Scientist: The target is an acyl carrier protein from Cyanobacteriota.

Target sequence: MNTFESIQNTIYDVILMVIPYIEPEELQEDTDIFSLGLDSVNAMRLILHLQTEFGIGFGTADINFENFKTIANIARTVEQKVMLEMVSV

Starting minibinder: SLSEEEIRKFRFIKGAVLAFALNILKDNPGEPDEKIVDMILDNLDEAKENSKKKGDEPDIKFVEAIIENLKKVGPDDLDAFLAYLKSPA

Predicted starting complex, target first:
Amino acid sequence: MNTFESIQNTIYDVILMVIPYIEPEELQEDTDIFSLGLDSVNAMRLILHLQTEFGIGFGTADINFENFKTIANIARTVEQKVMLEMVSV
Amino acid sequence: SLSEEEIRKFRFIKGAVLAFALNILKDNPGEPDEKIVDMILDNLDEAKENSKKKGDEPDIKFVEAIIENLKKVGPDDLDAFLAYLKSPA
Repeated sequence: MNTFESIQNTIYDVILMVIPYIEPEELQEDTDIFSLGLDSVNAMRLILHLQTEFGIGFGTADINFENFKTIANIARTVEQKVMLEMVSV
Repeated sequence: SLSEEEIRKFRFIKGAVLAFALNILKDNPGEPDEKIVDMILDNLDEAKENSKKKGDEPDIKFVEAIIENLKKVGPDDLDAFLAYLKSPA
């Protein structure tokens, strides 16, 4: 059940897990994630957890500032990758 | 001289490189450290080329800076590579 909304909710939960010092109220679908004080270890954990949660692999073309700026942008990227994994099987 | 926004972006790119490095280690068990380092650097060269195709000049700048710093730390020293990627910017 990977609706766009369910993808966003999973990403929300992952971000709160990897950045435990933010308040849930600070995080909306359009919040600039980079403003939340993401360090390199937390960024790495975010990327790896998303790969595990959705069964996808991010390539070098997928990980950029625009794609990871907000929950909504990450969800669109995940949705695209999930579709590509289904086709390429 | 880096702005607050640039520091946040730099940390994200370091995190992405760290995620790729950990995936390379996972996918290549038993390979010597110098080969893993070469694979990491090859991945960064690919990321740089992808950014050039998209015209994402700021992303290219951060990837180039990470490549240069990794070469300074120890181009054949995997532990030094990983320590740099985990460190604050």

Colleague: All structures and outcomes here are computed predictions, with no experimental check.

Scientist: What do the binder changes A16Y and K86A do?

Colleague: They give a better predicted binder, which becomes the baseline. In helix 1, A16 touches only the target's I63, whereas tyrosine also reaches I47, F58, D62 and F68 and hydrogen-bonds to the G59 backbone. In helix 4, A86 gives up target V41 but keeps its backbone hydrogen bond to S40. The ring's coverage may help, though neither change is tested alone.

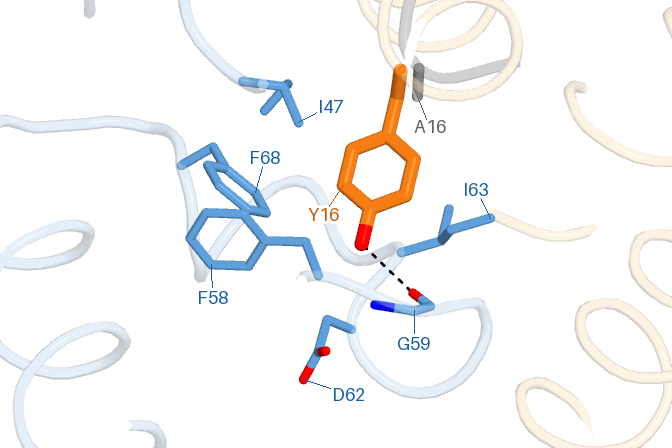
A16Y, with the old side chain gray, the new one orange, and target residues I47, F58, G59, D62, I63 and F68 blue. Throughout, dashed lines are the polar contacts of just the one model drawn; the text goes by what most predictions agree on, which may be fewer bonds.

Scientist: What about N23W with D59Y?

Colleague: That pair is predicted to diminish binding. Tryptophan in helix 1 loses asparagine's hydrogen bond to target Q51. Tyrosine in helix 3 adds target I63 to its F65 contact, but the binder's D56 stops bonding to N64. The added packing may not repay the lost polar contacts.

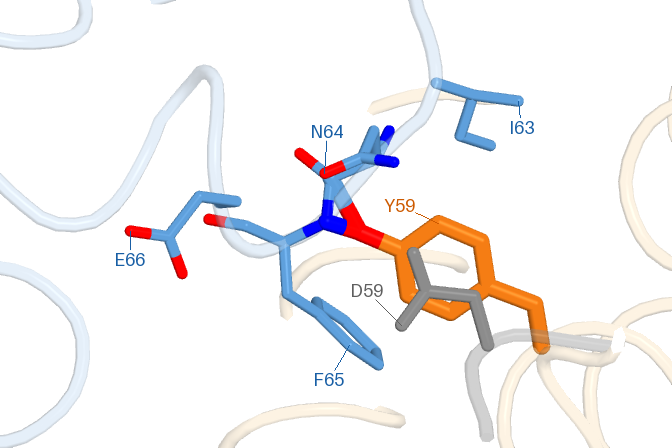
D59Y beside target I63, N64, F65 and E66.

Scientist: And N43D with L85F?

Colleague: This is a far poorer predicted binder. Position 43, in helix 2, still rests against target T60, and 85 keeps its backbone bond to S40. The binder's A86 loses its own bond to S40, so the larger ring may disturb the end of helix 4.

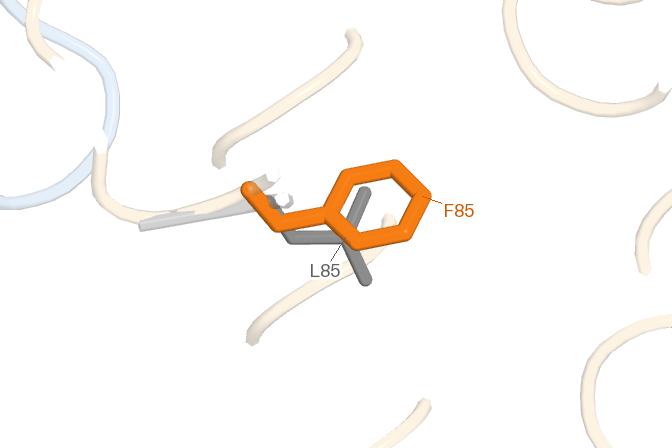
L85F, with no target residue close enough to draw.

Scientist: How do R8A, P58L and D59R fare together?

Colleague: They are predicted to boost binding and join the baseline. In helix 1, A8 retains arginine's contact with target F34 but drops S35. Leucine packs against target F65, where proline had no steady contact. R59 keeps F65, adds N64 and hydrogen-bonds to the I63 backbone. Enclosing the F65 ring plausibly outweighs the hydrogen bonds lost from binder N23, K54 and D56.

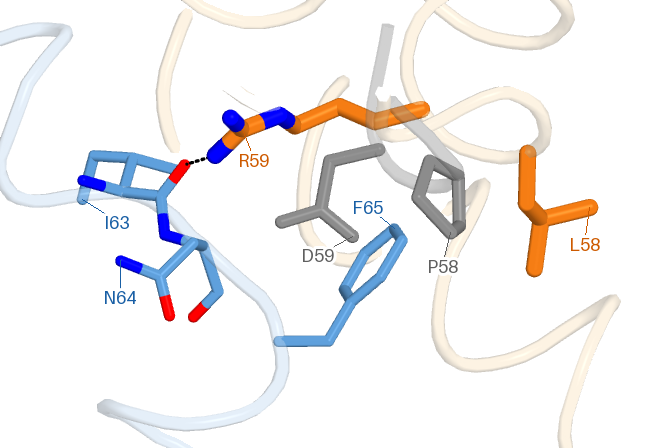
D59R and P58L near target I63, N64 and F65.

Scientist: Suppose the mutant has Y16L and A86V.

Colleague: It is a poorer predicted binder. Leucine keeps target I47 and I63 but cannot make tyrosine's hydrogen bonds, which in this baseline go to the F58 and T60 backbone. V86 touches target V41 but loses the S40 bond. Either loss could contribute.

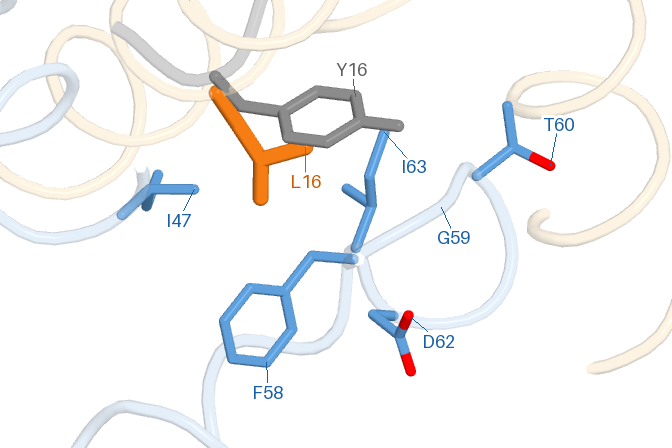
Y16L among target I47, F58, G59, T60, D62 and I63.

Scientist: What happens with A8M and L85I?

Colleague: Predicted binding diminishes sharply. Methionine keeps target F34 and adds G37, and I85 still bonds to S40 through its backbone. These contacts don't explain the drop.

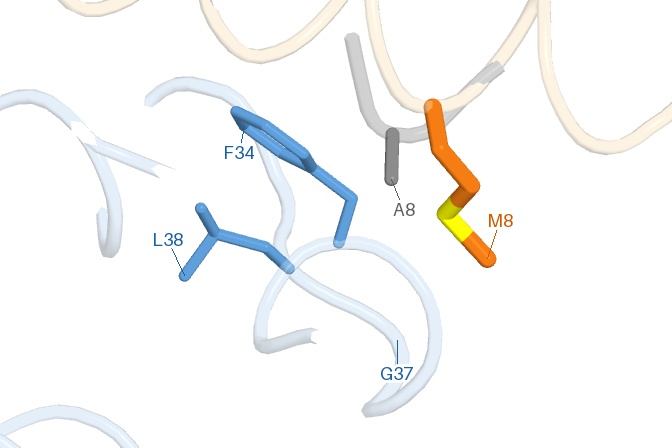
A8M beside target F34, G37 and L38.

Scientist: And L58D with A86L?

Colleague: They make a much poorer predicted binder. Aspartate hardly reaches target F65, and a negative charge is an unlikely substitute for leucine against an aromatic ring. L86 merely grazes target S40 and V41, losing the backbone bond.

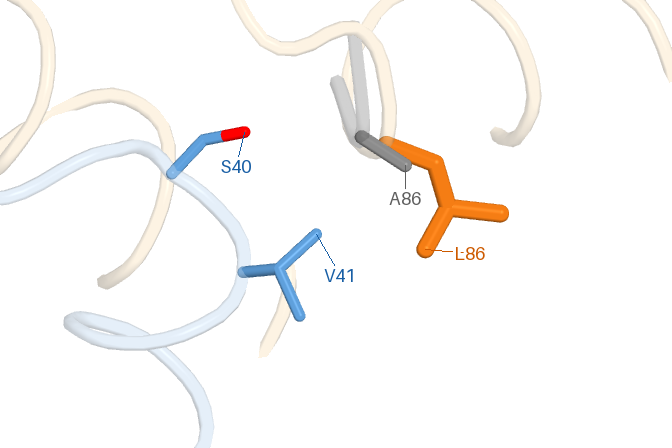
A86L near target S40 and V41.

Scientist: How about A8F with Y16Q?

Colleague: These are predicted to diminish binding greatly, and the model cannot place the binder reliably. Phenylalanine might crowd target F34, where alanine fits, while glutamine brings a polar amide toward I47 and I63.

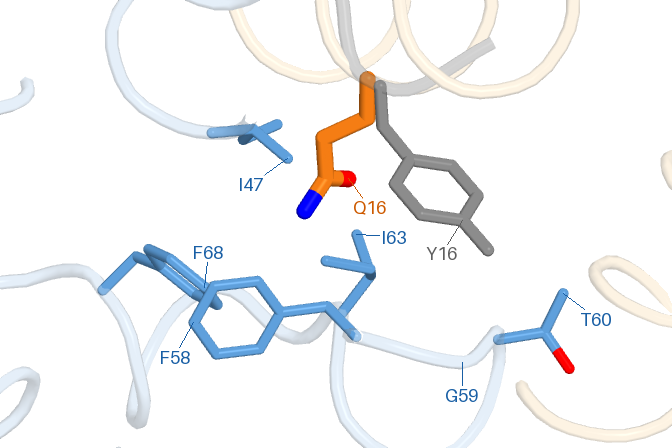
Y16Q laid onto the baseline's pose, with target I47, F58, G59, T60, I63 and F68.

Scientist: What comes of A8I and L85Q?

Colleague: A far poorer predicted binder results. I8 still meets target F34 and Q85 keeps the S40 bond, though binder K9 slips off F34. Contacts explain little here. Leucine at 85 may support the binder's own fold, which a polar side chain would do less well.

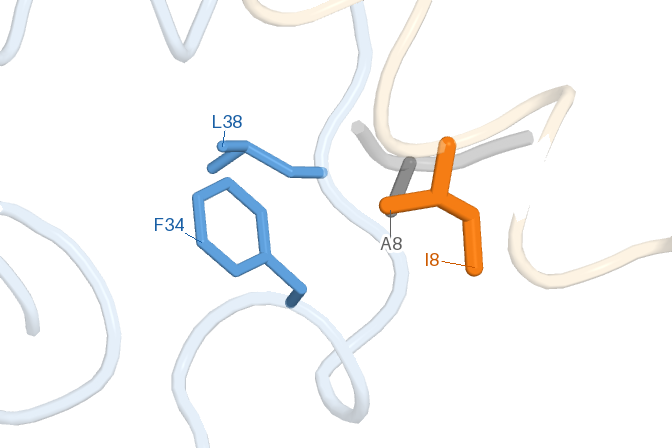
A8I beside target F34 and L38.

Scientist: Consider Y16R, L58F and S87I.

Colleague: Together they are predicted to diminish binding severely, with no dependable arrangement of the complex. Arginine would bring charge toward target I47 and I63, phenylalanine adds bulk by F65, and isoleucine replaces a loop serine that only brushes S40. The cause can't be singled out.

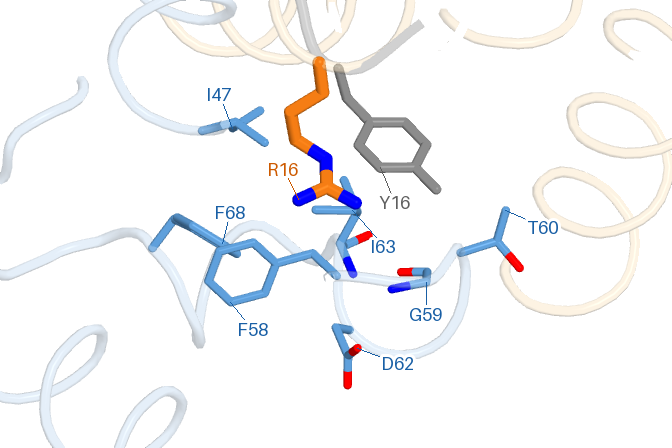
Y16R overlaid on the baseline's pose, with target I47, F58, G59, T60, D62, I63 and F68.

Scientist: What about L18F, A47R and L85I?

Colleague: This mutant is a much poorer predicted binder, and its placement is uncertain. In the baseline, binder L18 lies against target M44 and A47 against T60. Larger side chains may not fit there, though I85 could also contribute.

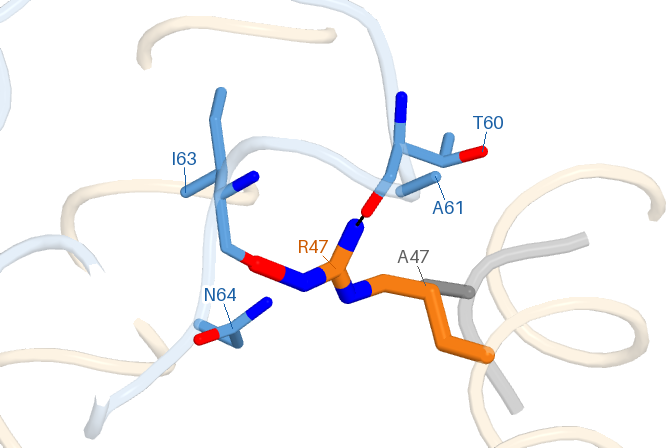
A47R near target T60, A61, I63 and N64.

Scientist: And G15L with E46S?

Colleague: Predicted binding diminishes steeply, leaving no trustworthy pose. The binder's G15 sits just off target S40, A43, M44 and I47, probably with little room for leucine. In helix 2, serine may be too short to keep glutamate's hydrogen bond to target T60.

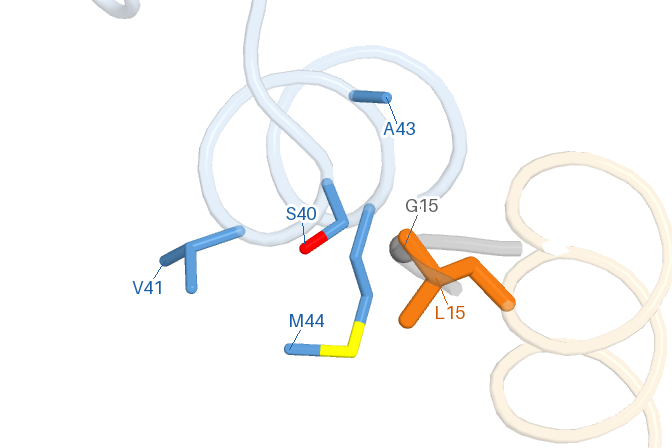
G15L facing target S40, V41, A43 and M44.

Scientist: What do K9F and R59F do?

Colleague: Predicted binding is about the same, so the baseline stays. F9 keeps lysine's contacts with target F34 and F65 and adds N64. F59 packs against I63 but surrenders arginine's hydrogen bond, and binder I13 and L58 leave F65. Gains and losses may cancel.

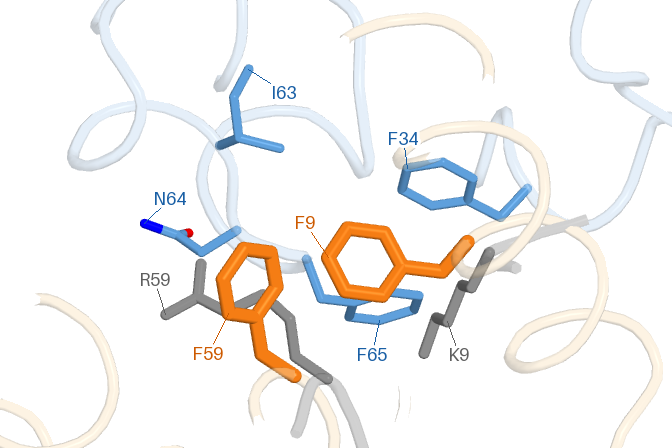
K9F and R59F with target F34, I63, N64 and F65.

Scientist: How does a mutant with E4A, E5A and F12M fare?

Colleague: It is a poorer predicted binder. Both alanines only skim target F34, although E5A removes a like-charge pairing with D32. Methionine keeps target F34, I47 and F68 and gains L38, but loses I63 and F65. The F12 ring probably spans this hydrophobic patch better.

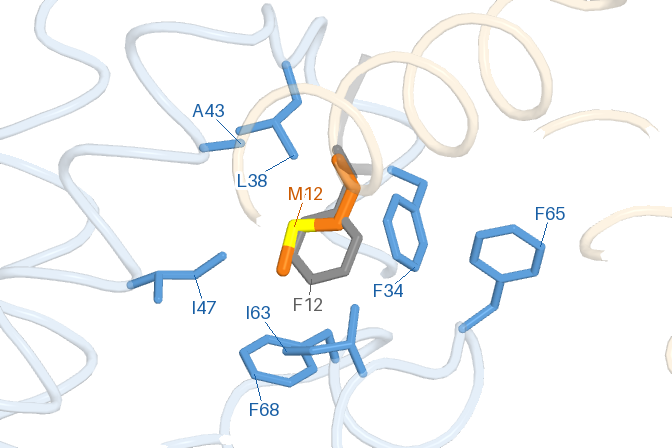
F12M among target F34, L38, A43, I47, I63, F65 and F68.

Scientist: And N23M with E46Y?

Colleague: They are predicted to diminish binding substantially. Methionine packs against target L48, which asparagine scarcely reaches. Tyrosine still touches target T60, but the hydrogen bonds to it from both E46 and binder N50 disappear. That suggests T60 needs polar partners.

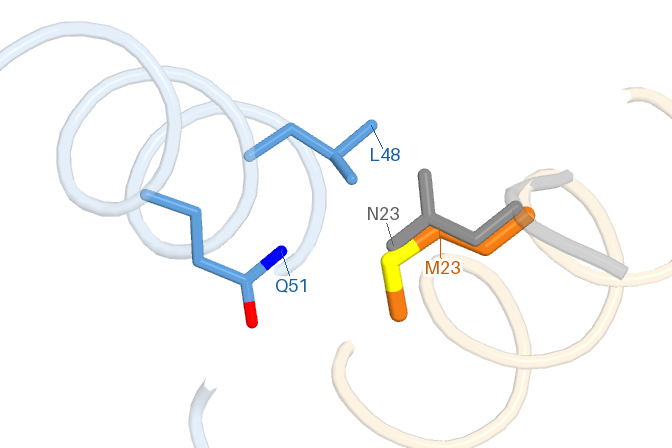
N23M beside target L48 and Q51.

Scientist: What about R11N and Y16A?

Colleague: This is a better predicted binder and becomes the baseline. R11 touches only target D39, whereas asparagine nestles against L38, D39 and S40 and hydrogen-bonds to the L38 backbone. A16 gives up tyrosine's bonds and has little contact with I47 or I63. The short amide may account for the gain, but the changes aren't separated. Evidently tyrosine is dispensable in this combination.

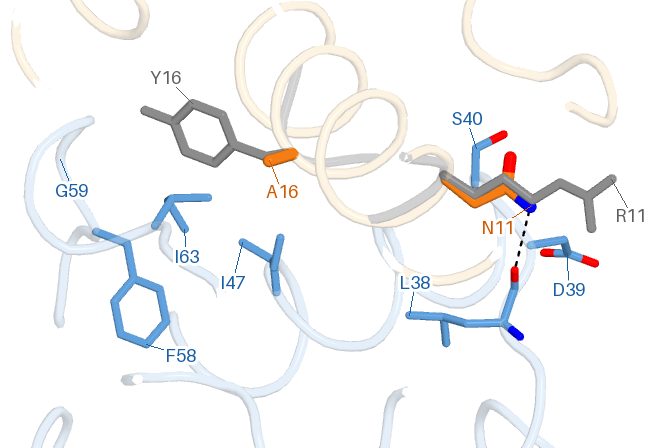
R11N and Y16A with target L38, D39, S40, I47, F58, G59 and I63.

Scientist: And A8L with L85T?

Colleague: That pair is predicted to diminish binding. Leucine trades alanine's contacts with target F34 and L38 for G37, and binder E5 and K9 also leave F34. T85 keeps the S40 bond. Bulk at 8 may push helix 1 away, though losing L85 could matter too.

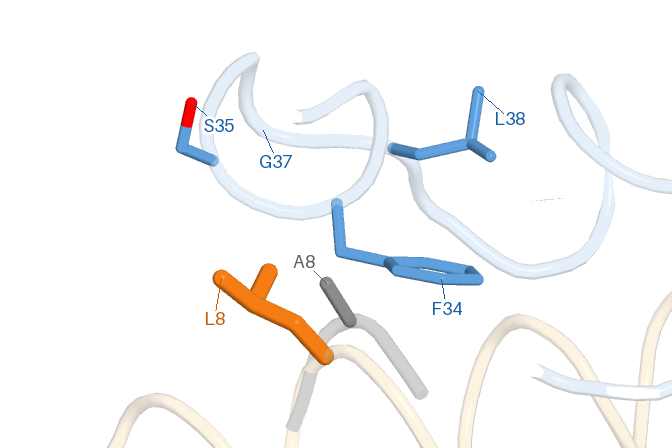
A8L near target F34, S35, G37 and L38.

Scientist: Which design is best overall?

Colleague: The one carrying R8A, R11N, P58L, D59R and K86A, with 16 back to alanine. It is a far better predicted binder than the start, with a confidently modelled interface.

Final sequence: SLSEEEIAKFNFIKGAVLAFALNILKDNPGEPDEKIVDMILDNLDEAKENSKKKGDELRIKFVEAIIENLKKVGPDDLDAFLAYLASPA

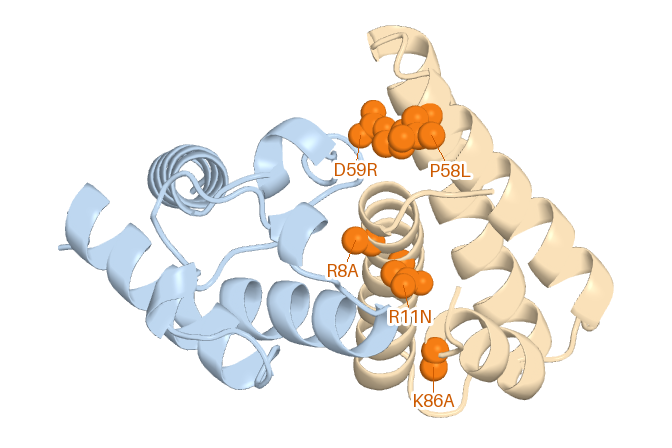
The final complex, with the target pale blue, the binder pale orange and side chains differing from the start as orange spheres.

Scientist: So what does this target want from a binder?

Colleague: The predictions favor hydrophobic cover. Binder F12 spans target F34, L38, I63, F65 and F68, while I13, L58 and F62 surround F65, and L18, A19 and L22 cover M44. Polar anchors border these patches: N11 to the target's L38 backbone, R59 to its I63 backbone, E46 and N50 to T60, and the backbone of 85 and 86 to S40.

They also favor small residues at binder positions 8, 15, 47 and 86, leucine at 85, and alanine or tyrosine at 16. They disfavor bulk at those small positions, a negative charge facing F65, and trading away the T60 hydrogen bonds. Since changes always come in groups, each single-position preference remains an inference.